Engineer: Which surface of the target does this nanobody cover?

Analyst: A mostly helical face of an archaeal HEPN domain-containing protein, where hydrophobic side chains lie among charged ones. All structures and effects here come from computational prediction of the interface, not from measurement.

Engineer: The target sequence is: MRVEKHLEALKEVQDEIDSALKDPRGVVVHQRRLAFSLSLGACTLIELYFHKHNVIKEGAKIHHEWLKRKKETIFEQLQNQIVSPITSLSDIDKIIDLAILIEEKRDDLAYGSVASESILMEKINLFLKMKELVEC

The starting nanobody, our first template, is: QLQLVESGGGLVQPGGSLRLSCEASGFTAKDYSTYWYRQAPGKQRELVAFIFEVGKTNYADSVKGRFTISRDNAKNTVYLQMNSLRPEDTAIYYCVTSGLAGLEISRYWGKGTPVTVSS

Modelled complex:
């Protein structure tokens, strides 16, 4: 995916966050859309991070299902998407810890019962932290 | 040891102002998102204002323009400045923080500080 498409996707994620935060019915009425949008956003931010460091391979794609695995397995999958040792990327540990937390229980939020407002708010906070790390 | 202490509530006349404080002990407030909730007698608890760890703020429509949330990192404290108070702002106000402790989300609730807006 080209960087312009990454930025477009991240803008769409941010627009959904802003819509959810200002809805007077509360963020919980946006639960399904937030679950999908934040998961997509996390994968997009990882790809953008690799683009900014000029390490991404041609045709590389980060799949949200990888974030459900043990961190060591995630790093093995990510290493296959880049041309440099993943350990050379100084913020990668923090970025992936945030991505794992954003993906946690994503299917339950997308397809399950209503979650608490506080869980959805924390997922949004984690995404904004991850975005800040990637954009620095 | 980890706790939040709210203060600054009380009785005030309509149109008056109060500043609520939420002081954190045992953790650093800037590493957490902070939320102010309120609950009036017989009503459901509602989110009034919050500040994310990155500094982004948000307000309920009912208080926008009258309330301001801020964070003083030197004092490890989050404030809610409440101006132009109305009787419908009468409630117990709760401070809640949320953030990471390792790989787990942790939350801390204050005990609440009452605010009464009355003639």
């Amino acid at each position: 995916m080209r960087v312009e498409k990454h930025l477009e996707a991240l803008k769409e994620v941010q627009d959904e966050i802003d819509s959810a935060l200002k809805d007077p019915r509360g963020v919980v009425v946006h639960q399904r859309r937030l679950a999908f949008s934040l998961s997509l956003g996390a994968c997009t931010l990882i790809e953008l991070y690799f683009h900014k460091h000029n390490v991404i391979k041609e045709g590389a794609k980060i799949h949200h299902e990888w974030l459900k695995r043990k961190k060591e397995t995630i790093f093995e999958q990510l290493q296959n998407q880049i041309v440099s040792p993943i350990t050379s990327l100084s913020d990668i540990d923090k970025i992936i810890d945030l991505a794992i937390l954003i993906e946690e229980k994503r299917d339950d939020l997308a397809y399950g019962s209503v979650a608490s407002e506080s869980i959805l708010m924390e997922k949004i906070n984690l995404f904004l932290k991850m975005k800040e790390l990637v954009e620095c | 040891q980890l706790q939040l202490v709210e203060s600054g509530g009380g009785l005030v006349q309509p149109g008056g102002s109060l500043r609520l404080s939420c002081e954190a002990s045992g953790f650093t407030a800037k590493d957490y998102s902070t939320y102010w909730y309120r609950q009036a007698p017989g009503k459901q608890r509602e989110l009034v204002a919050f500040i994310f760890e990155v500094g982004k703020t948000n307000y309920a429509d009912s208080v926008k323009g009258r309330f301001t949330i801020s964070r003083d990192n030197a004092k490890n404290t989050v404030y809610l400045q409440m101006n132009s108070l109305r009787p419908e702002d009468t409630a117990i106000y709760y401070c809640v923080t949320s953030g990471l402790a390792g790989l787990e989300i942790s939350r801390y609730w204050g005990k609440g500080t009452p605010v009464t807006v009355s003639s």

What does E53L do in CDR2?

Analyst: Binder Glu53 forms a salt bridge with target Lys129 and a backbone hydrogen bond to Asn125, resting against both. With leucine, computed binding goes down sharply. No reliable pose emerges; perhaps the branched side chain fits this polar spot poorly.

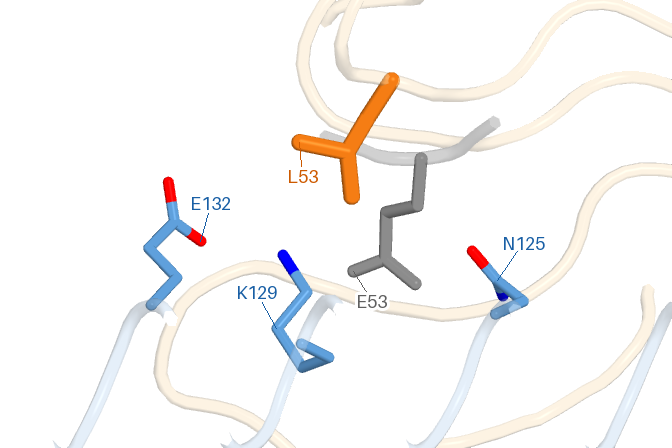
E53L beside target Asn125, Lys129 and Glu132, with the old side chain gray, the new one orange and target residues blue. In every panel, a dashed line is a polar contact in that particular model; the description keeps to bonds found in a majority of the models.

Engineer: What about Y35K with L103Y?

Analyst: Tyr35 in CDR1 lies against target Met121, while Leu103 in CDR3 grazes target Leu101. The pair is predicted to diminish binding greatly. The pose is uncertain, and neither substitution can be blamed alone.

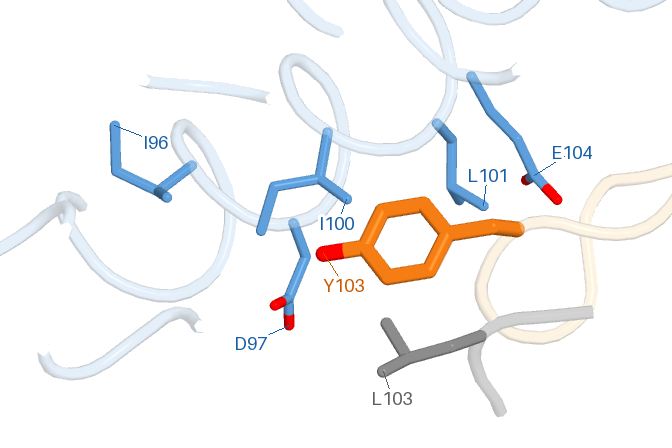
L103Y overlaid on the template's pose, near target Asp97, Ile100 and Leu101.

Engineer: And E53M?

Analyst: This again replaces the glutamate touching target Asn125 and Lys129. Computed binding goes up substantially, and this design becomes the template. Methionine keeps the Asn125 contacts. Binder Asp31 gains salt bridges to target Lys94 and Lys129, and binder Val54 reaches Glu132, though some contacts elsewhere disappear. A flexible, unbranched chain may fit where leucine cannot, leaving Asp31 to pair with the lysine.

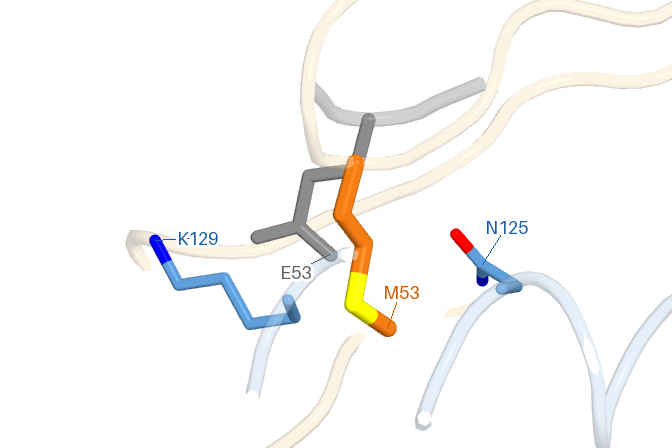
E53M beside target Asn125 and Lys129.

Engineer: How does V54R fare next door?

Analyst: Binder Val54 nestles against target Leu128, Lys129 and Glu132. Arginine sends computed binding far down. There is no dependable pose, but a long, positive side chain may be unwelcome beside Lys129.

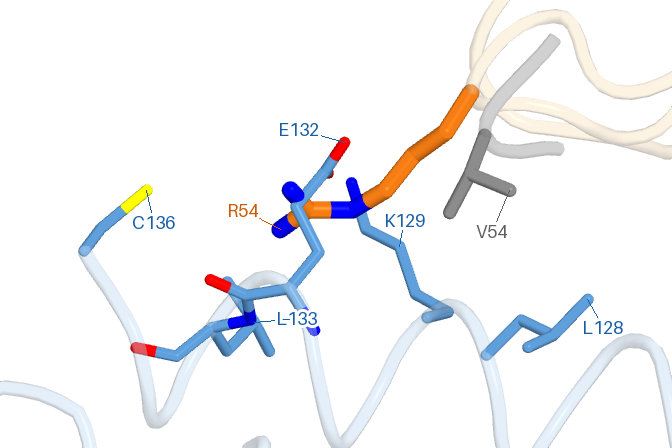
V54R overlaid on the template's pose, near target Leu128, Lys129 and Glu132.

Engineer: What happens with R107P?

Analyst: Arg107 in CDR3 forms a salt bridge with target Glu122. Proline is predicted to diminish binding markedly. It makes no lasting contact, and binder Asp31 loses its salt bridges, although binder Ser33 and Ser98 gain hydrogen bonds to Glu122. Proline's constrained backbone may distort the loop.

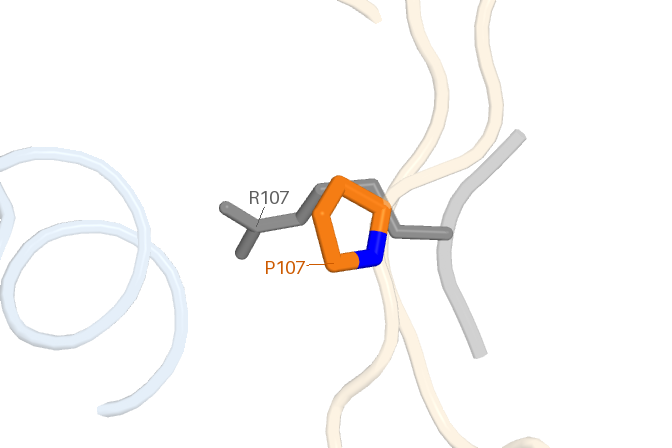
R107P, with the old binder overlaid on the new pose and no target residue close enough to draw.

Engineer: And L100G together with L103I?

Analyst: In CDR3, Leu100 touches target Leu126, and Leu103 meets target Asp97, Ile100 and Leu101. Computed binding goes down steeply, with no trustworthy pose. Lost hydrophobic contact or altered branching could be responsible.

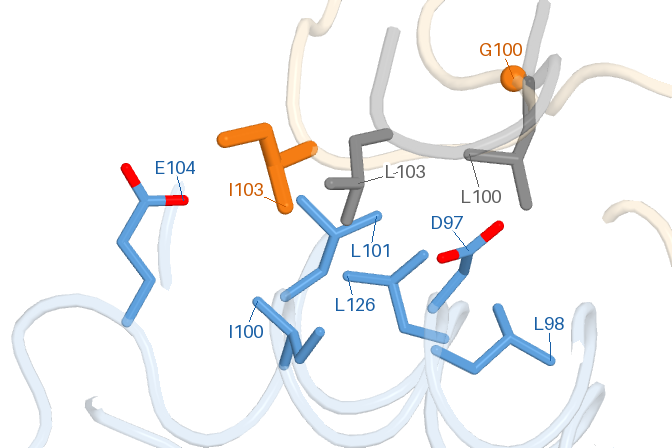
L100G and L103I overlaid on the template's pose, near target Asp97, Ile100, Leu101 and Leu126.

Engineer: What does F52S do?

Analyst: Phe52 in CDR2 sits among target Leu21, Met121, Ile124, Asn125 and Leu128. Serine is predicted to diminish binding severely. No clear pose remains, probably because a small polar group cannot cover this largely hydrophobic patch.

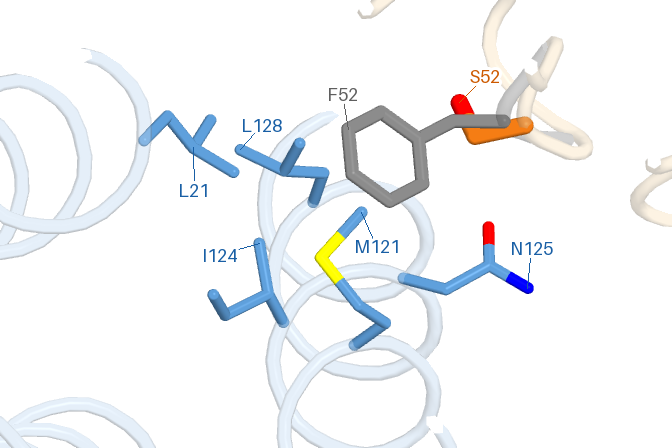
F52S overlaid on the template's pose, among target Leu21, Met121, Ile124, Asn125 and Leu128.

Engineer: How about V54A plus G102E?

Analyst: Binder Val54 contacts target Leu128, Lys129 and Glu132, while Gly102 in CDR3 skims target Asp97 and Leu101. Computed binding goes down a long way. Alanine reaches only Leu128, and the glutamate brushes Asp97. Reduced packing, repulsion between acids or both may contribute.

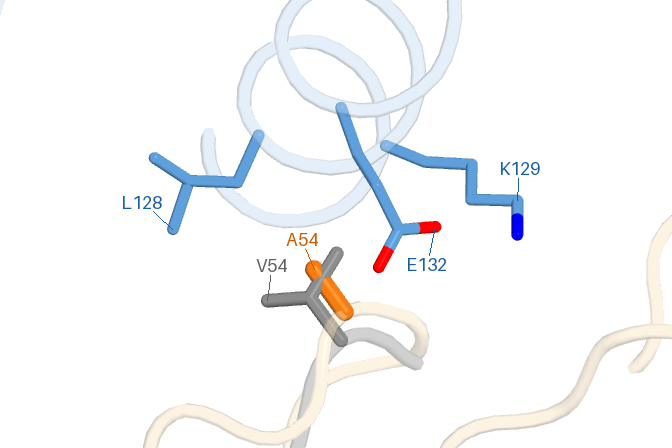
V54A beside target Leu128, Lys129 and Glu132.

Engineer: And V54E alone?

Analyst: It replaces the same valine against target Leu128, Lys129 and Glu132, and computed binding goes down heavily. The pose is unresolved. Since either charge fares badly, the site probably prefers a compact hydrophobic residue.

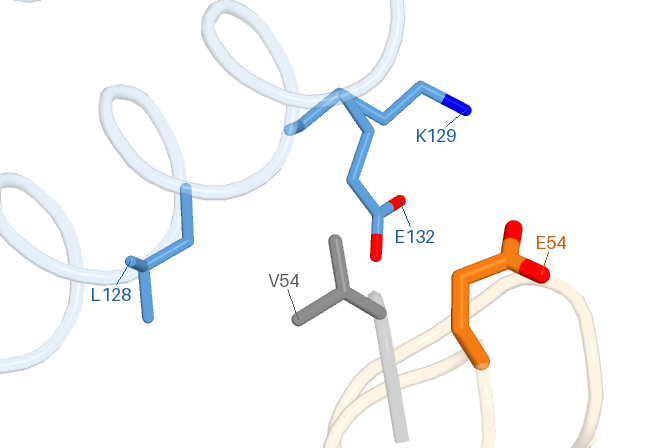
V54E beside target Leu128, Lys129 and Glu132.

Engineer: What comes of L103G?

Analyst: Binder Leu103 leans on target Asp97, Ile100 and Leu101. Glycine is predicted to boost binding and joins E53M in the template. It only grazes Asp97 and Leu101. Binder Tyr35, Asn58 and Asp61 gain contacts with target Ser118, Leu21 and Pro24, respectively, while binder Lys56 loses its salt bridge to Asp18 and binder Leu100 leaves Leu126. A more flexible loop may let the nanobody settle differently.

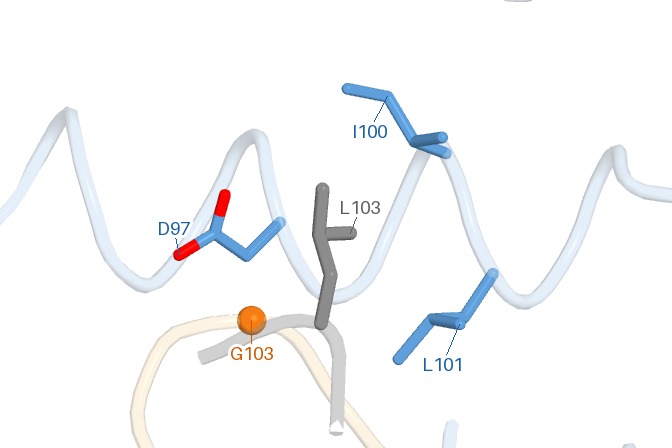
L103G beside target Asp97, Ile100 and Leu101.

Engineer: What about N58G with R107Q?

Analyst: Asn58 in CDR2 touches target Leu21 and Met121, and binder Arg107 now scarcely reaches Glu122. Computed binding goes up, so the template takes both. Neither new residue holds a steady contact. However, binder Phe50 gains target Leu21, and binder Tyr35 trades Ser118 for packing against Met121 and a hydrogen bond to Glu122. The aromatic rings may seat better, though neither substitution earns separate credit.

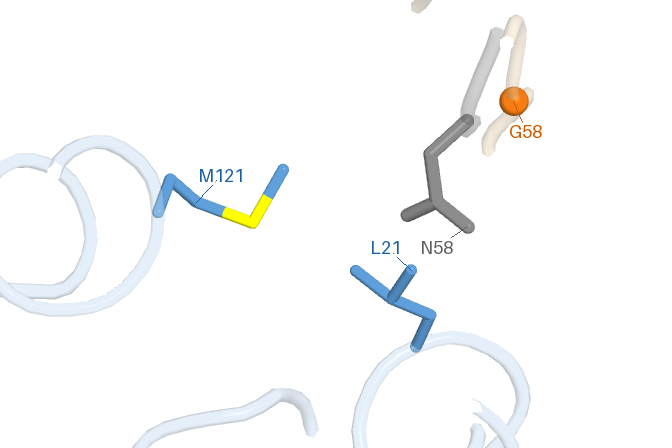
N58G beside target Leu21 and Met121.

Engineer: And Y35K combined with F52E?

Analyst: Binder Tyr35 engages target Met121 and Glu122, and binder Phe52 covers the patch around Ile124. Together the substitutions are predicted to diminish binding drastically. No convincing pose forms, plausibly because charges replace rings on a hydrophobic surface.

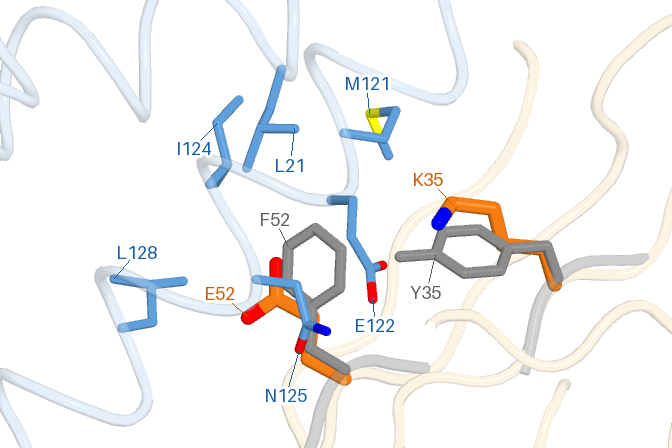
F52E and Y35K overlaid on the template's pose, near target Leu21, Met121, Glu122 and Ile124.

Engineer: How does M53S compare?

Analyst: Binder Met53 lies along target Asn125 and Lys129, its backbone hydrogen-bonded to Asn125. With serine, computed binding goes down. The backbone bond stays and serine adds another to Asn125, but the Lys129 contact goes, as does binder Asp31's salt bridge. Extra hydrogen bonds apparently cannot make up for those losses.

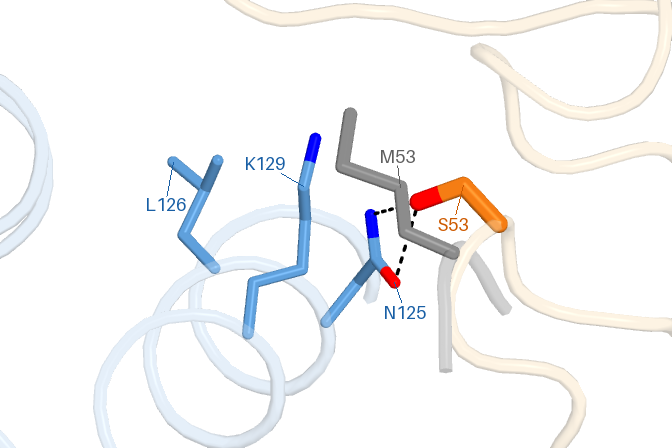
M53S beside target Asn125, Leu126 and Lys129.

Engineer: What does F52S do on the current template?

Analyst: The binder's ring still touches target Leu21, Met121, Ile124, Asn125 and Leu128. Computed binding again goes down sharply, without a reliable pose. The intervening substitutions seem to leave the ring just as necessary.

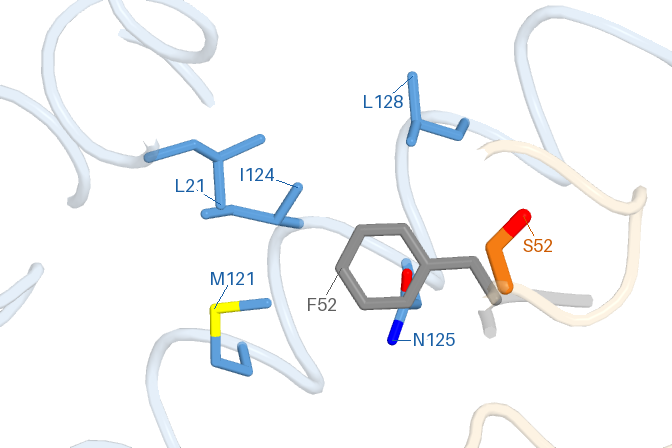
F52S among target Leu21, Met121, Ile124, Asn125 and Leu128.

Engineer: And S33H with I105N?

Analyst: Ser33 in CDR1 hydrogen-bonds to target Asn125, and Ile105 in CDR3 rests on target Leu126. This pair is predicted to diminish binding strongly. Histidine keeps the bond and presses against Glu122 and Asn125, while asparagine finds no stable partner. Binder Gln107 gains a hydrogen bond to Ser118, but binder Tyr35 and Asp31 lose their links to Glu122 and Lys129. Crowding or lost hydrophobic cover could explain it.

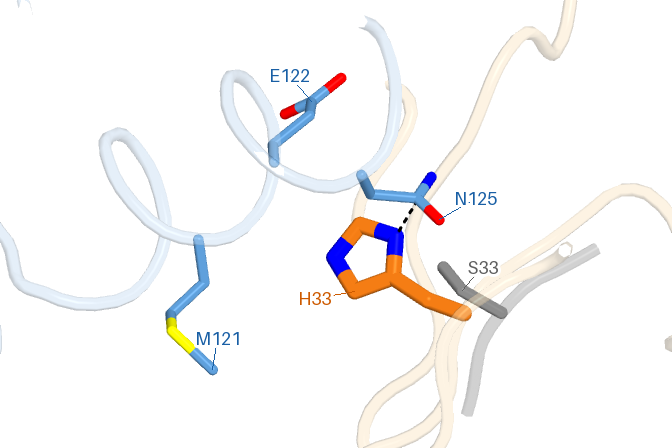
S33H beside target Met121, Glu122 and Asn125.

Engineer: Which design ranks highest overall?

Analyst: The one carrying E53M, N58G, L103G and R107Q, with computed binding far above the start and a confidently predicted interface. Its sequence is: QLQLVESGGGLVQPGGSLRLSCEASGFTAKDYSTYWYRQAPGKQRELVAFIFMVGKTGYADSVKGRFTISRDNAKNTVYLQMNSLRPEDTAIYYCVTSGLAGGEISQYWGKGTPVTVSS

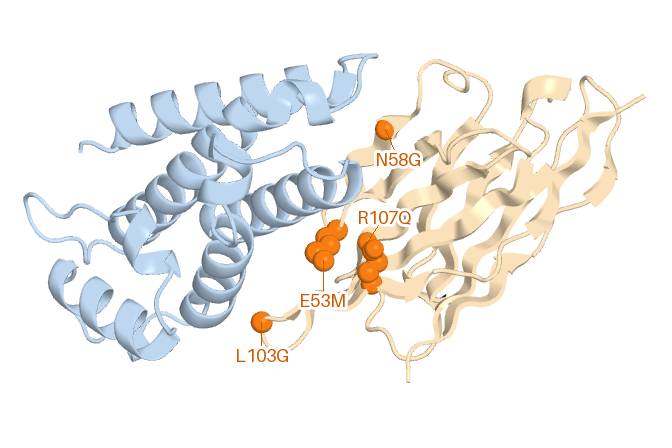
The whole complex, with the target pale blue, the binder pale orange and side chains that differ from the start as orange spheres.

Engineer: What does this target want from a binder?

Analyst: The predictions favor an aromatic core of binder Tyr35, Phe50 and especially Phe52 over the patch formed by target Leu21, Met121, Ile124 and Leu128. Beside it, they favor flexible methionine at binder position 53 and compact valine at 54. Binder Ser33 and the Met53 backbone hydrogen-bond to target Asn125, binder Asp31 pairs with Lys129, and binder Leu100 and Ile105 cover target Leu98 and Leu126.

Binder positions 58, 103 and 107 seem to need little direct contact. The predictions argue against shrinking Phe52, charging position 54, or placing leucine or serine at 53 or proline at 107.